# Side-chain replacements in a nanobody against an Enterococcus SnoaL-like protein

Target, a SnoaL-like domain-containing protein from Enterococcus (possibly a single domain of it): MIEKERARRIADEVVTYFLSHDCTDITSQMTFKEVGFTAKVCGPCPERPADLEHFIDMLNTPRDITLENYYVELLGGHQTIHEEKDYYLLGLMIDEATIVFEDDFLTVHLFRKTYGQGN

Starting binder, a 121-residue nanobody (VHH): EVQLVESGGGLVQPGGSLRLSCAASGSISRFYNSAWYRQAPGKGRELVAGININGRTRYADSVKGRFTISRDNAKNTLYLQMNSLRPEDTAVYYCAFSSSESAYFGEFDYWGQGTLVTVSS

In silico complex, binder last:
Amino acid sequence: MIEKERARRIADEVVTYFLSHDCTDITSQMTFKEVGFTAKVCGPCPERPADLEHFIDMLNTPRDITLENYYVELLGGHQTIHEEKDYYLLGLMIDEATIVFEDDFLTVHLFRKTYGQGN
Amino acid sequence: EVQLVESGGGLVQPGGSLRLSCAASGSISRFYNSAWYRQAPGKGRELVAGININGRTRYADSVKGRFTISRDNAKNTLYLQMNSLRPEDTAVYYCAFSSSESAYFGEFDYWGQGTLVTVSS
């Protein structure tokens, strides 16, 4: 149950990123597999987000499992994900991110591995 | 459909270097994940190195610091620079790409035919 709540919070922060850039026609899909959870958040964006390269860099930050419970509590800002610290915290909780902006359409793919035995 | 052709394999002495290339028949800019795998005789296929569309790399522990993966979308080519080669690196090396539908590393839809690397005295 904690893992599903974390997945929801992670996906919500990506949705907040879209909303903060006036990307308001958003599709969000989460899929839970034994290996982990995936999220795809996508939609048309009228302009390329000005901070997109920074967002990409932060989401590709290596995951840090050792203090993850602490990072989840710091992932705040239900109103916006504009702050640099929120991007970095998001990156620390995911294993893979792939972000593409093409033809005024933004797509964010995330993967978070589930460690077996409740680790 | 994308076809992949590996090249650059061959016989090399221990401590030597090889550069593998994987040429694609079409644009690779839409593929989210790309990788090199290898398979030694009588063994399973194993990941050697991967690189995603945003440039993040990963390596098997056995090749870290010796191998470098890179991707050139303009040339539709994936590379593997292999340095300080060892006899245990002997294998058939395969390149692989995933479609944009793949959400995580490890699901690959397109595979090359393989190129043999032999590291021997």
């Amino acid at each position: 149950m904690i893992e599903k709540e974390r997945a929801r919070r992670i996906a919500d922060e990506v949705v907040t990123y879209f909303l903060s850039h006036d990307c308001t026609d958003i599709t969000s899909q989460m899929t839970f597999k034994e290996v982990g959870f995936t999220a795809k958040v996508c939609g048309p964006c009228p302009e390329r987000p000005a901070d997109l390269e920074h967002f990409i860099d932060m989401l590709n930050t290596p995951r840090d499992i050792t203090l993850e419970n602490y990072y989840v509590e710091l992932l705040g800002g239900h109103q916006t994900i504009h702050e640099e610290k929120d991007y970095y915290l998001l990156g620390l909780m995911i294993d893979e991110a792939t972000i593409v902006f093409e033809d005024d359409f933004l797509t964010v793919h995330l993967f978070r591995k589930t460690y077996g035995q409740g680790n | 459909e994308v076809q992949l052709v590996e090249s650059g394999g061959g016989l090399v002495q221990p401590g030597g270097s090889l550069r593998l290339s994987c040429a694609a028949s079409g644009s690779i800019s839409r593929f989210y994940n790309s990788a090199w795998y290898r398979q030694a005789p009588g063994k399973g296929r194993e990941l050697v190195a991967g690189i995603n569309i945003n440039g993040r790399t990963r390596y098997a522990d056995s090749v870290k610091g010796r191998f470098t993966i890179s991707r050139d979308n303009a040339k539709n080519t994936l590379y593997l620079q292999m340095n300080s080669l060892r006899p245990e690196d002997t294998a058939v090396y395969y390149c692989a790409f995933s479609s944009s539908e793949s959400a995580y590393f490890g699901e690959f839809d397109y595979w090359g035919q393989g190129t043999l690397v032999t590291v021997s005295s």

The site lay mainly on target strands carrying Thr38, Lys40, Asp95 to Val100, His109 and Phe111, with helical Ile56 and Asn60 alongside. Numbering is sequential along each chain and follows no antibody scheme. None of these binders was made or assayed, and all structures and binding effects are predictions. Each candidate carried replacements in the nanobody and was compared with the incumbent, the best design up to that point.

## 1. Tyr32His and Ser102Gly

In CDR1, Tyr32 packed against target Thr98, Val100 and His109, while Ser102 in CDR3 only grazed His109. With histidine and glycine in their places, computed binding was essentially unchanged, and the starting design remained the incumbent.

His32 merely brushed tyrosine's partners, Gly102 made no lasting contact, and binder Ala103 lost its packing on target Thr38. These contacts therefore seemed to contribute little in this pose.

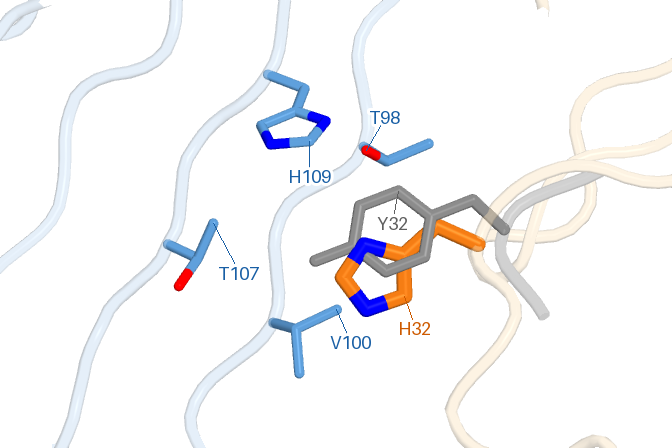
Tyr32His, with the old side chain gray, the new one orange, and target Thr98, Val100, Thr107 and His109 blue. The close-ups each come from a single predicted structure, whose polar contacts are dashed; a bond that most other predictions lack is treated as absent in the text.

## 2. Tyr32Ile and Arg58Tyr

Isoleucine replaced the tyrosine lying on target Thr98, Val100 and His109, and tyrosine replaced CDR2 Arg58, which packed and formed a salt bridge with target Glu96. The candidate was predicted to bind far worse and was dropped.

No reliable pose emerged. Losing the charge pair may have mattered, as may exchanging a flat ring for a branched side chain.

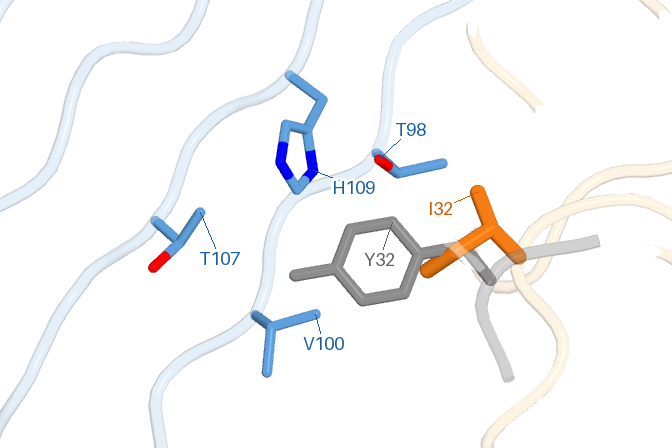
Tyr32Ile beside target Thr98, Val100, Thr107 and His109.

## 3. Tyr32Ser and Asn52Gly

This candidate shortened Tyr32 and removed the side chain of CDR2 Asn52, which hydrogen-bonded to the backbone of target Ala97. The modelled interface deteriorated sharply, leaving the incumbent in place.

The binder's position became uncertain. Glycine cannot supply asparagine's side-chain bond, a plausible cause, although serine also gave up the aromatic surface at position 32.

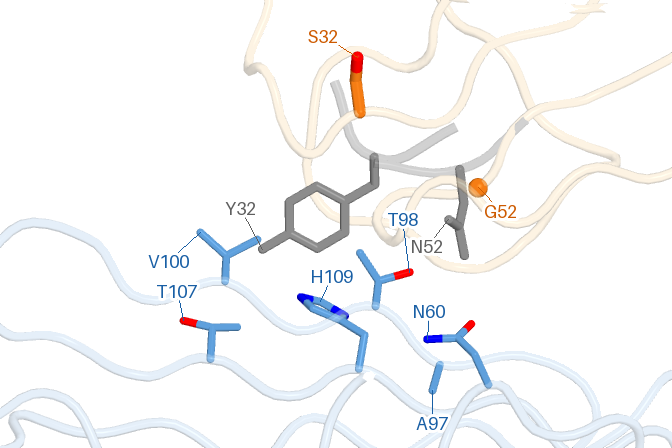
Tyr32Ser and Asn52Gly laid onto the earlier pose, near target Ala97, Thr98, Val100 and His109.

## 4. Ile53Thr and Tyr104Gln

Ile53 in CDR2 rested on target Thr98 and Val100, and Tyr104 in CDR3 on target Val35 and Phe111. Together, their replacements were predicted to diminish binding, and neither was kept.

No dependable arrangement was found. Both put more polar side chains against largely nonpolar patches, which probably weakened packing.

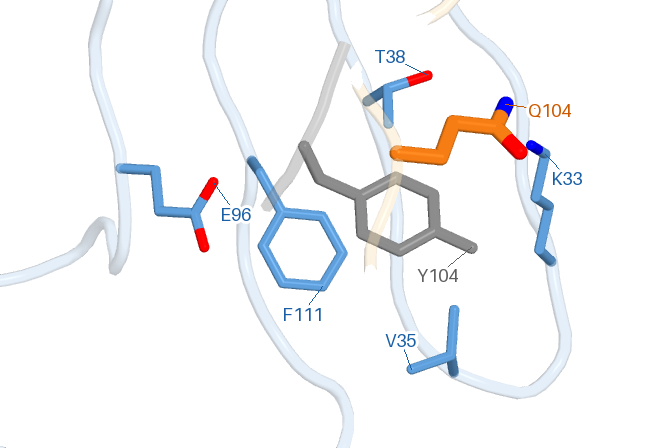
Tyr104Gln laid onto the earlier pose, near target Val35, Thr38, Glu96 and Phe111.

## 5. Tyr104Lys and Phe105Tyr

Lysine replaced the Tyr104 ring on target Val35 and Phe111, while a hydroxyl was added to Phe105, whose backbone hydrogen-bonded to target Glu96. Computed binding went down steeply, so the incumbent stood.

The complex could not be modelled with confidence. A flexible, charged lysine seemed a poor substitute for a ring on nonpolar surface, but its effect was not isolated.

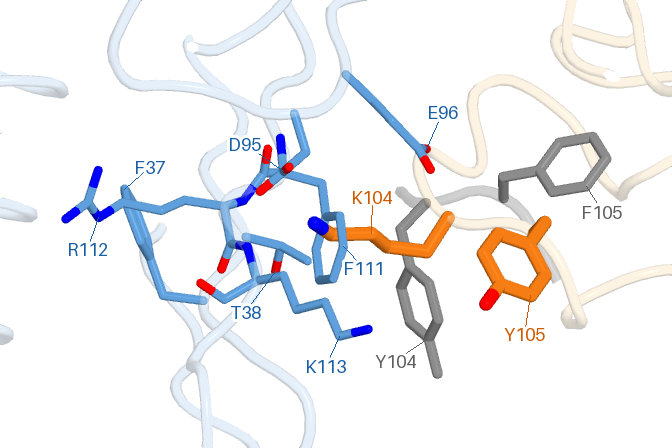
Tyr104Lys and Phe105Tyr laid onto the earlier pose, near target Thr38, Glu96 and Phe111.

## 6. Asn54Gly and Tyr104Gly

Glycine replaced both Tyr104, which lay on target Val35 and Phe111, and CDR2 Asn54, which packed on target Ile56 and hydrogen-bonded to the backbone of target Ile99. This pair was predicted to diminish binding greatly and was discarded.

No credible pose remained. Removing side chains from separate loops probably cost both anchoring and rigidity.

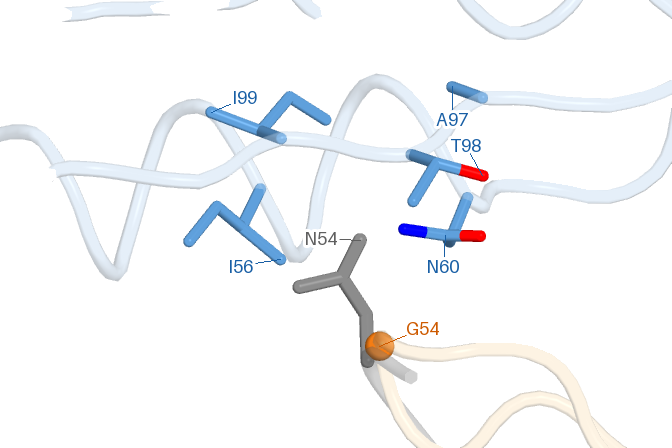
Asn54Gly laid onto the earlier pose, near target Ile56, Asn60 and Ile99.

## 7. Ile53Thr and Glu101Asn

Threonine again replaced Ile53 over target Thr98 and Val100, this time alongside asparagine for CDR3 Glu101, which scarcely reached target Lys40. The candidate was predicted to bind worse and was not retained.

Its pose was unresolved. The similar outcome of candidate 4 cast suspicion on the shared Ile53Thr, though that replacement was never tried alone.

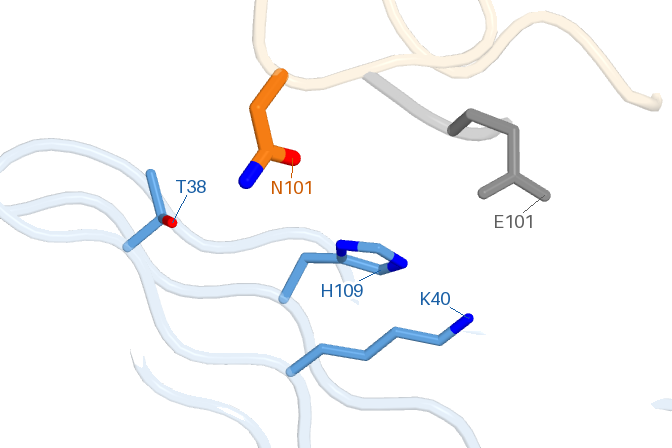
Glu101Asn laid onto the earlier pose, near target Thr38, Lys40 and His109.

## 8. Phe105Lys and Glu107Asp

In CDR3, Phe105 bonded through its backbone to target Glu96, and Glu107 formed a salt bridge with target Lys33. With lysine and aspartate substituted, the modelled interface deteriorated markedly, and the starting design was kept.

The binder had no trustworthy placement. The shorter aspartate may have fallen short of target Lys33, while Lys105 may have brought a like charge near it.

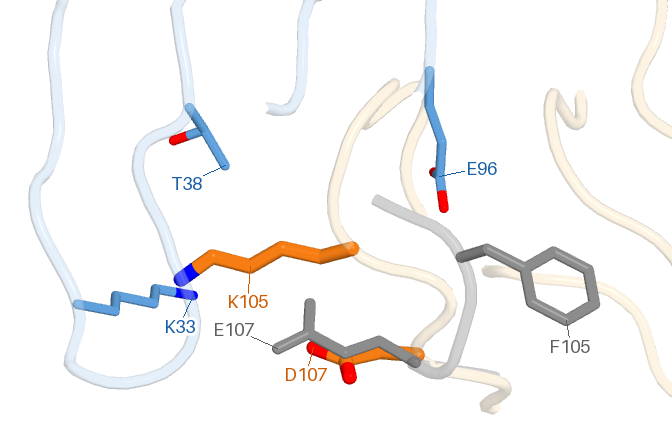
Phe105Lys and Glu107Asp laid onto the earlier pose, near target Lys33, Thr38 and Glu96.

## 9. Arg56Leu and Glu101Leu

Leucine replaced CDR2 Arg56, which packed on target Asn60 and hydrogen-bonded to the backbone of target Asp95, and also Glu101, which lightly touched target Lys40. These replacements were predicted to boost binding greatly, and the candidate became the incumbent.

The pose shifted. Leu56 packed on target Asn60 and Glu96. Leu101 packed on target Lys40, Thr107 and His109, and its backbone hydrogen-bonded to target Thr98. Binder Asn54 gained packing on target Ile99 and a bond from its own backbone to target Asn60, while binder Ser102 bonded to target Glu96. Meanwhile, binder Tyr32 and Ile53 left target Thr98, and Tyr32 also left His109.

Leucine can cover the hydrocarbon parts of polar residues without the cost of burying its own charge, which may have allowed closer seating. Neither leucine could be credited alone.

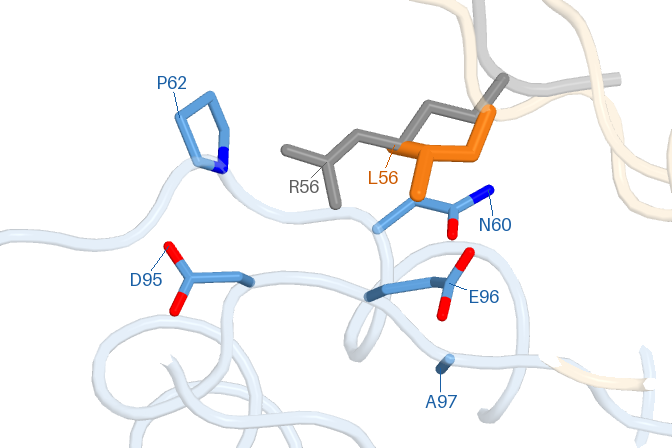
Arg56Leu beside target Asn60, Asp95 and Glu96.

## 10. Phe105Glu and Phe108Pro

In the shifted pose, Phe105 packed on target Lys33, Val35, Thr38 and Phe111, whereas Phe108 made no persistent target contact. With glutamate and proline at these positions, computed binding went up, and both were carried into the new incumbent.

Glu105 only skimmed target Thr38 and His109, and Pro108 had no steady partner, so the contacts did not explain the gain. Proline restricts the backbone and might have helped shape CDR3.

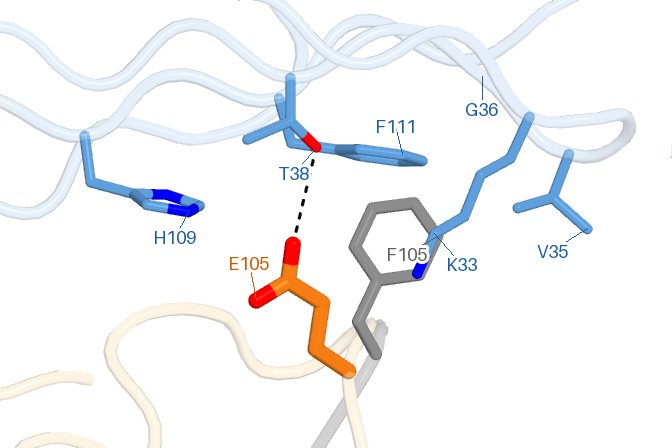
Phe105Glu beside target Lys33, Val35, Thr38, His109 and Phe111.

## 11. Asn54Asp and Ser102Asp

Asn54 now packed on target Ile56 and Ile99 and hydrogen-bonded to target Asn60 and the Ile99 backbone, while Ser102 bonded to target Glu96. With aspartate at both positions, the candidate was predicted to bind much worse and was set aside.

No convincing pose was obtained. Aspartate lacks asparagine's side-chain hydrogen-bond donor, and at position 102 it would probably repel target Glu96.

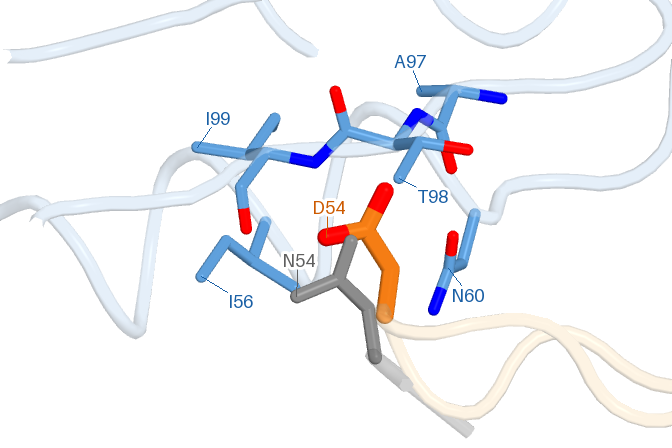
Asn54Asp laid onto the earlier pose, near target Ile56, Asn60 and Ile99.

## 12. Asn54Glu and Gly55Tyr

Glutamate replaced Asn54 against target Ile56, Asn60 and Ile99, and tyrosine replaced Gly55, which just reached target Asn60. The modelled interface deteriorated severely, and the incumbent was unchanged.

The docking geometry was uncertain. Like glycine and aspartate before it, glutamate could not reproduce the asparagine amide, and a bulky tyrosine may also have strained the CDR2 turn.

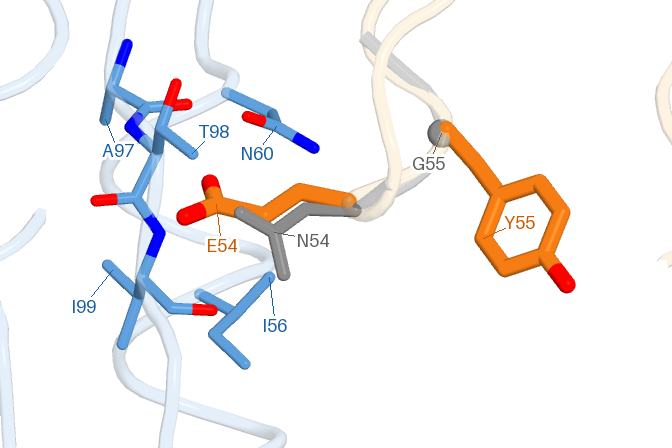
Asn54Glu and Gly55Tyr laid onto the earlier pose, near target Ile56, Asn60 and Ile99.

## 13. Leu101Glu and Glu105Phe

Both replacements restored starting residues. Leu101 had packed on target Lys40 and His109 with a backbone bond to target Thr98, while Glu105 had grazed target Thr38 and His109. Computed binding went down sharply, and neither reversion was adopted.

The pose moved, leaving Glu101 in only faint contact with target His109. Phe105 regained target Lys33, Val35, Thr38 and Phe111, and binder Arg58 formed a salt bridge with target Glu96. However, binder Asn54 lost its bond to target Asn60, and binder Ser102 and Ala103 lost theirs to Glu96. Because candidate 9 had fared well with Phe105, losing Leu101 was the likelier cause.

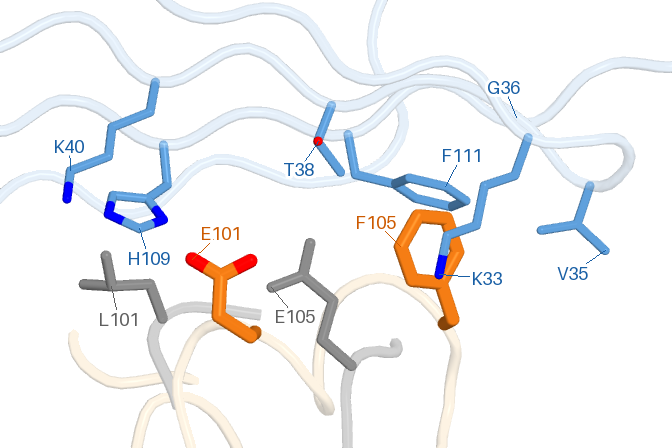
Glu105Phe and Leu101Glu beside target Lys33, Val35, Thr38, Lys40, His109 and Phe111.

## 14. Asn33Arg and Tyr104Trp

Arginine replaced CDR1 Asn33, at the fringe of target Glu96, and tryptophan replaced Tyr104, now packed on target Glu96 and Phe111. The pair was predicted to diminish binding substantially and was not taken forward.

Arg33 formed a salt bridge with target Glu96, and Trp104 lay on target His109 and Phe111. Binder Asn52 also gained a bond to Glu96, and binder Tyr32 and Ile53 gained packing. Yet binder Asn54, Leu101 and Ser102 lost their bonds to target Asn60, Thr98 and Glu96, respectively. The larger side chains apparently made their contacts at the expense of a more valuable network.

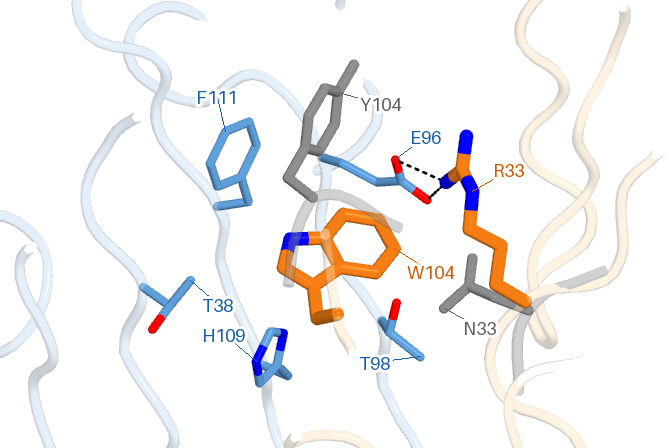
Tyr104Trp and Asn33Arg, with the old binder laid onto the new pose, near target Glu96, Thr98, His109 and Phe111.

## 15. Leu101Ser and Ser102His

Serine replaced the leucine on target Lys40 and His109, and histidine replaced the serine bonded to target Glu96. The candidate was predicted to bind far worse, so the incumbent held.

No well-defined pose was recovered. Ser101 offered little packing surface, and His102 may have been too large to bond where serine had.

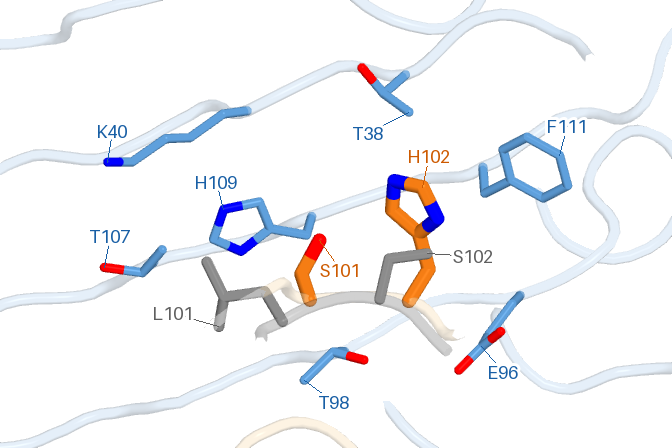
Leu101Ser and Ser102His beside target Lys40, Glu96, Thr98 and His109.

## 16. Ser102Ala and Tyr104Glu

Alanine removed the Ser102 hydroxyl bonded to target Glu96, and glutamate replaced the Tyr104 ring against target Glu96 and Phe111. Computed binding went down by a wide margin, and both replacements were rejected.

Ala102 only brushed target His109. Glu104 still packed on target Phe111 but put a negative charge beside Glu96. The backbone bonds from binder Asn54 to target Asn60 and from binder Ala103 to Glu96 disappeared. Repulsion and the missing hydroxyl probably both contributed.

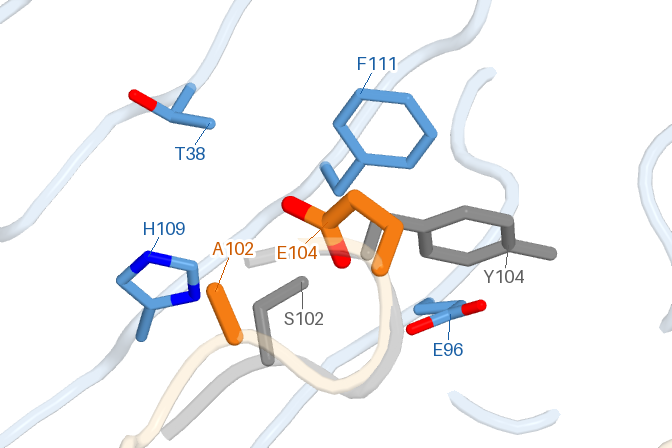
Tyr104Glu and Ser102Ala beside target Thr38, Glu96, His109 and Phe111.

## Final design

Candidate 10 was the best overall, carrying Arg56Leu, Glu101Leu, Phe105Glu and Phe108Pro. It had a confidently modelled interface and was predicted to bind far better than the starting nanobody.

Final sequence: EVQLVESGGGLVQPGGSLRLSCAASGSISRFYNSAWYRQAPGKGRELVAGININGLTRYADSVKGRFTISRDNAKNTLYLQMNSLRPEDTAVYYCAFSSSLSAYEGEPDYWGQGTLVTVSS

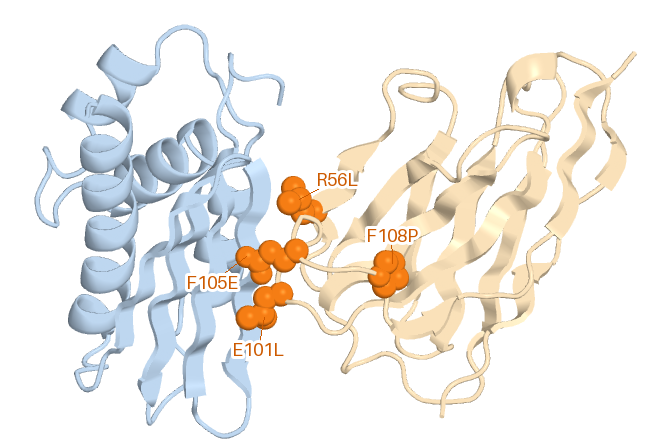
The final complex, with the target pale blue, the binder pale orange and side chains differing from the start as orange spheres.

## What the predictions favored

The predictions favored uncharged binder residues around the target strand from Glu96 to Val100, although the paired replacements left individual contributions uncertain. In CDR2, they favored asparagines at positions 52 and 54, bonding to the backbone of target Ala97 and Ile99, and leucine at 56 against target Asn60 and Glu96. Binder Tyr32 retained only its packing on target Val100.

In CDR3, they favored leucine at 101 against target Lys40 and His109, a small hydroxyl at 102 and the Ala103 backbone bonding to target Glu96, and tyrosine at 104 over Glu96 and Phe111. Glu105 and Pro108 were preferred as a pair, for reasons the contacts did not reveal.

The predictions argued against acidic residues at binder positions 54, 101, 102 and 104, and against threonine at 53. Every candidate that replaced Asn54 or Tyr104 was predicted to bind worse. Added salt bridges and aromatic packing did not compensate in the models when the hydrogen bonds to target Asn60, Glu96 and Thr98 were lost.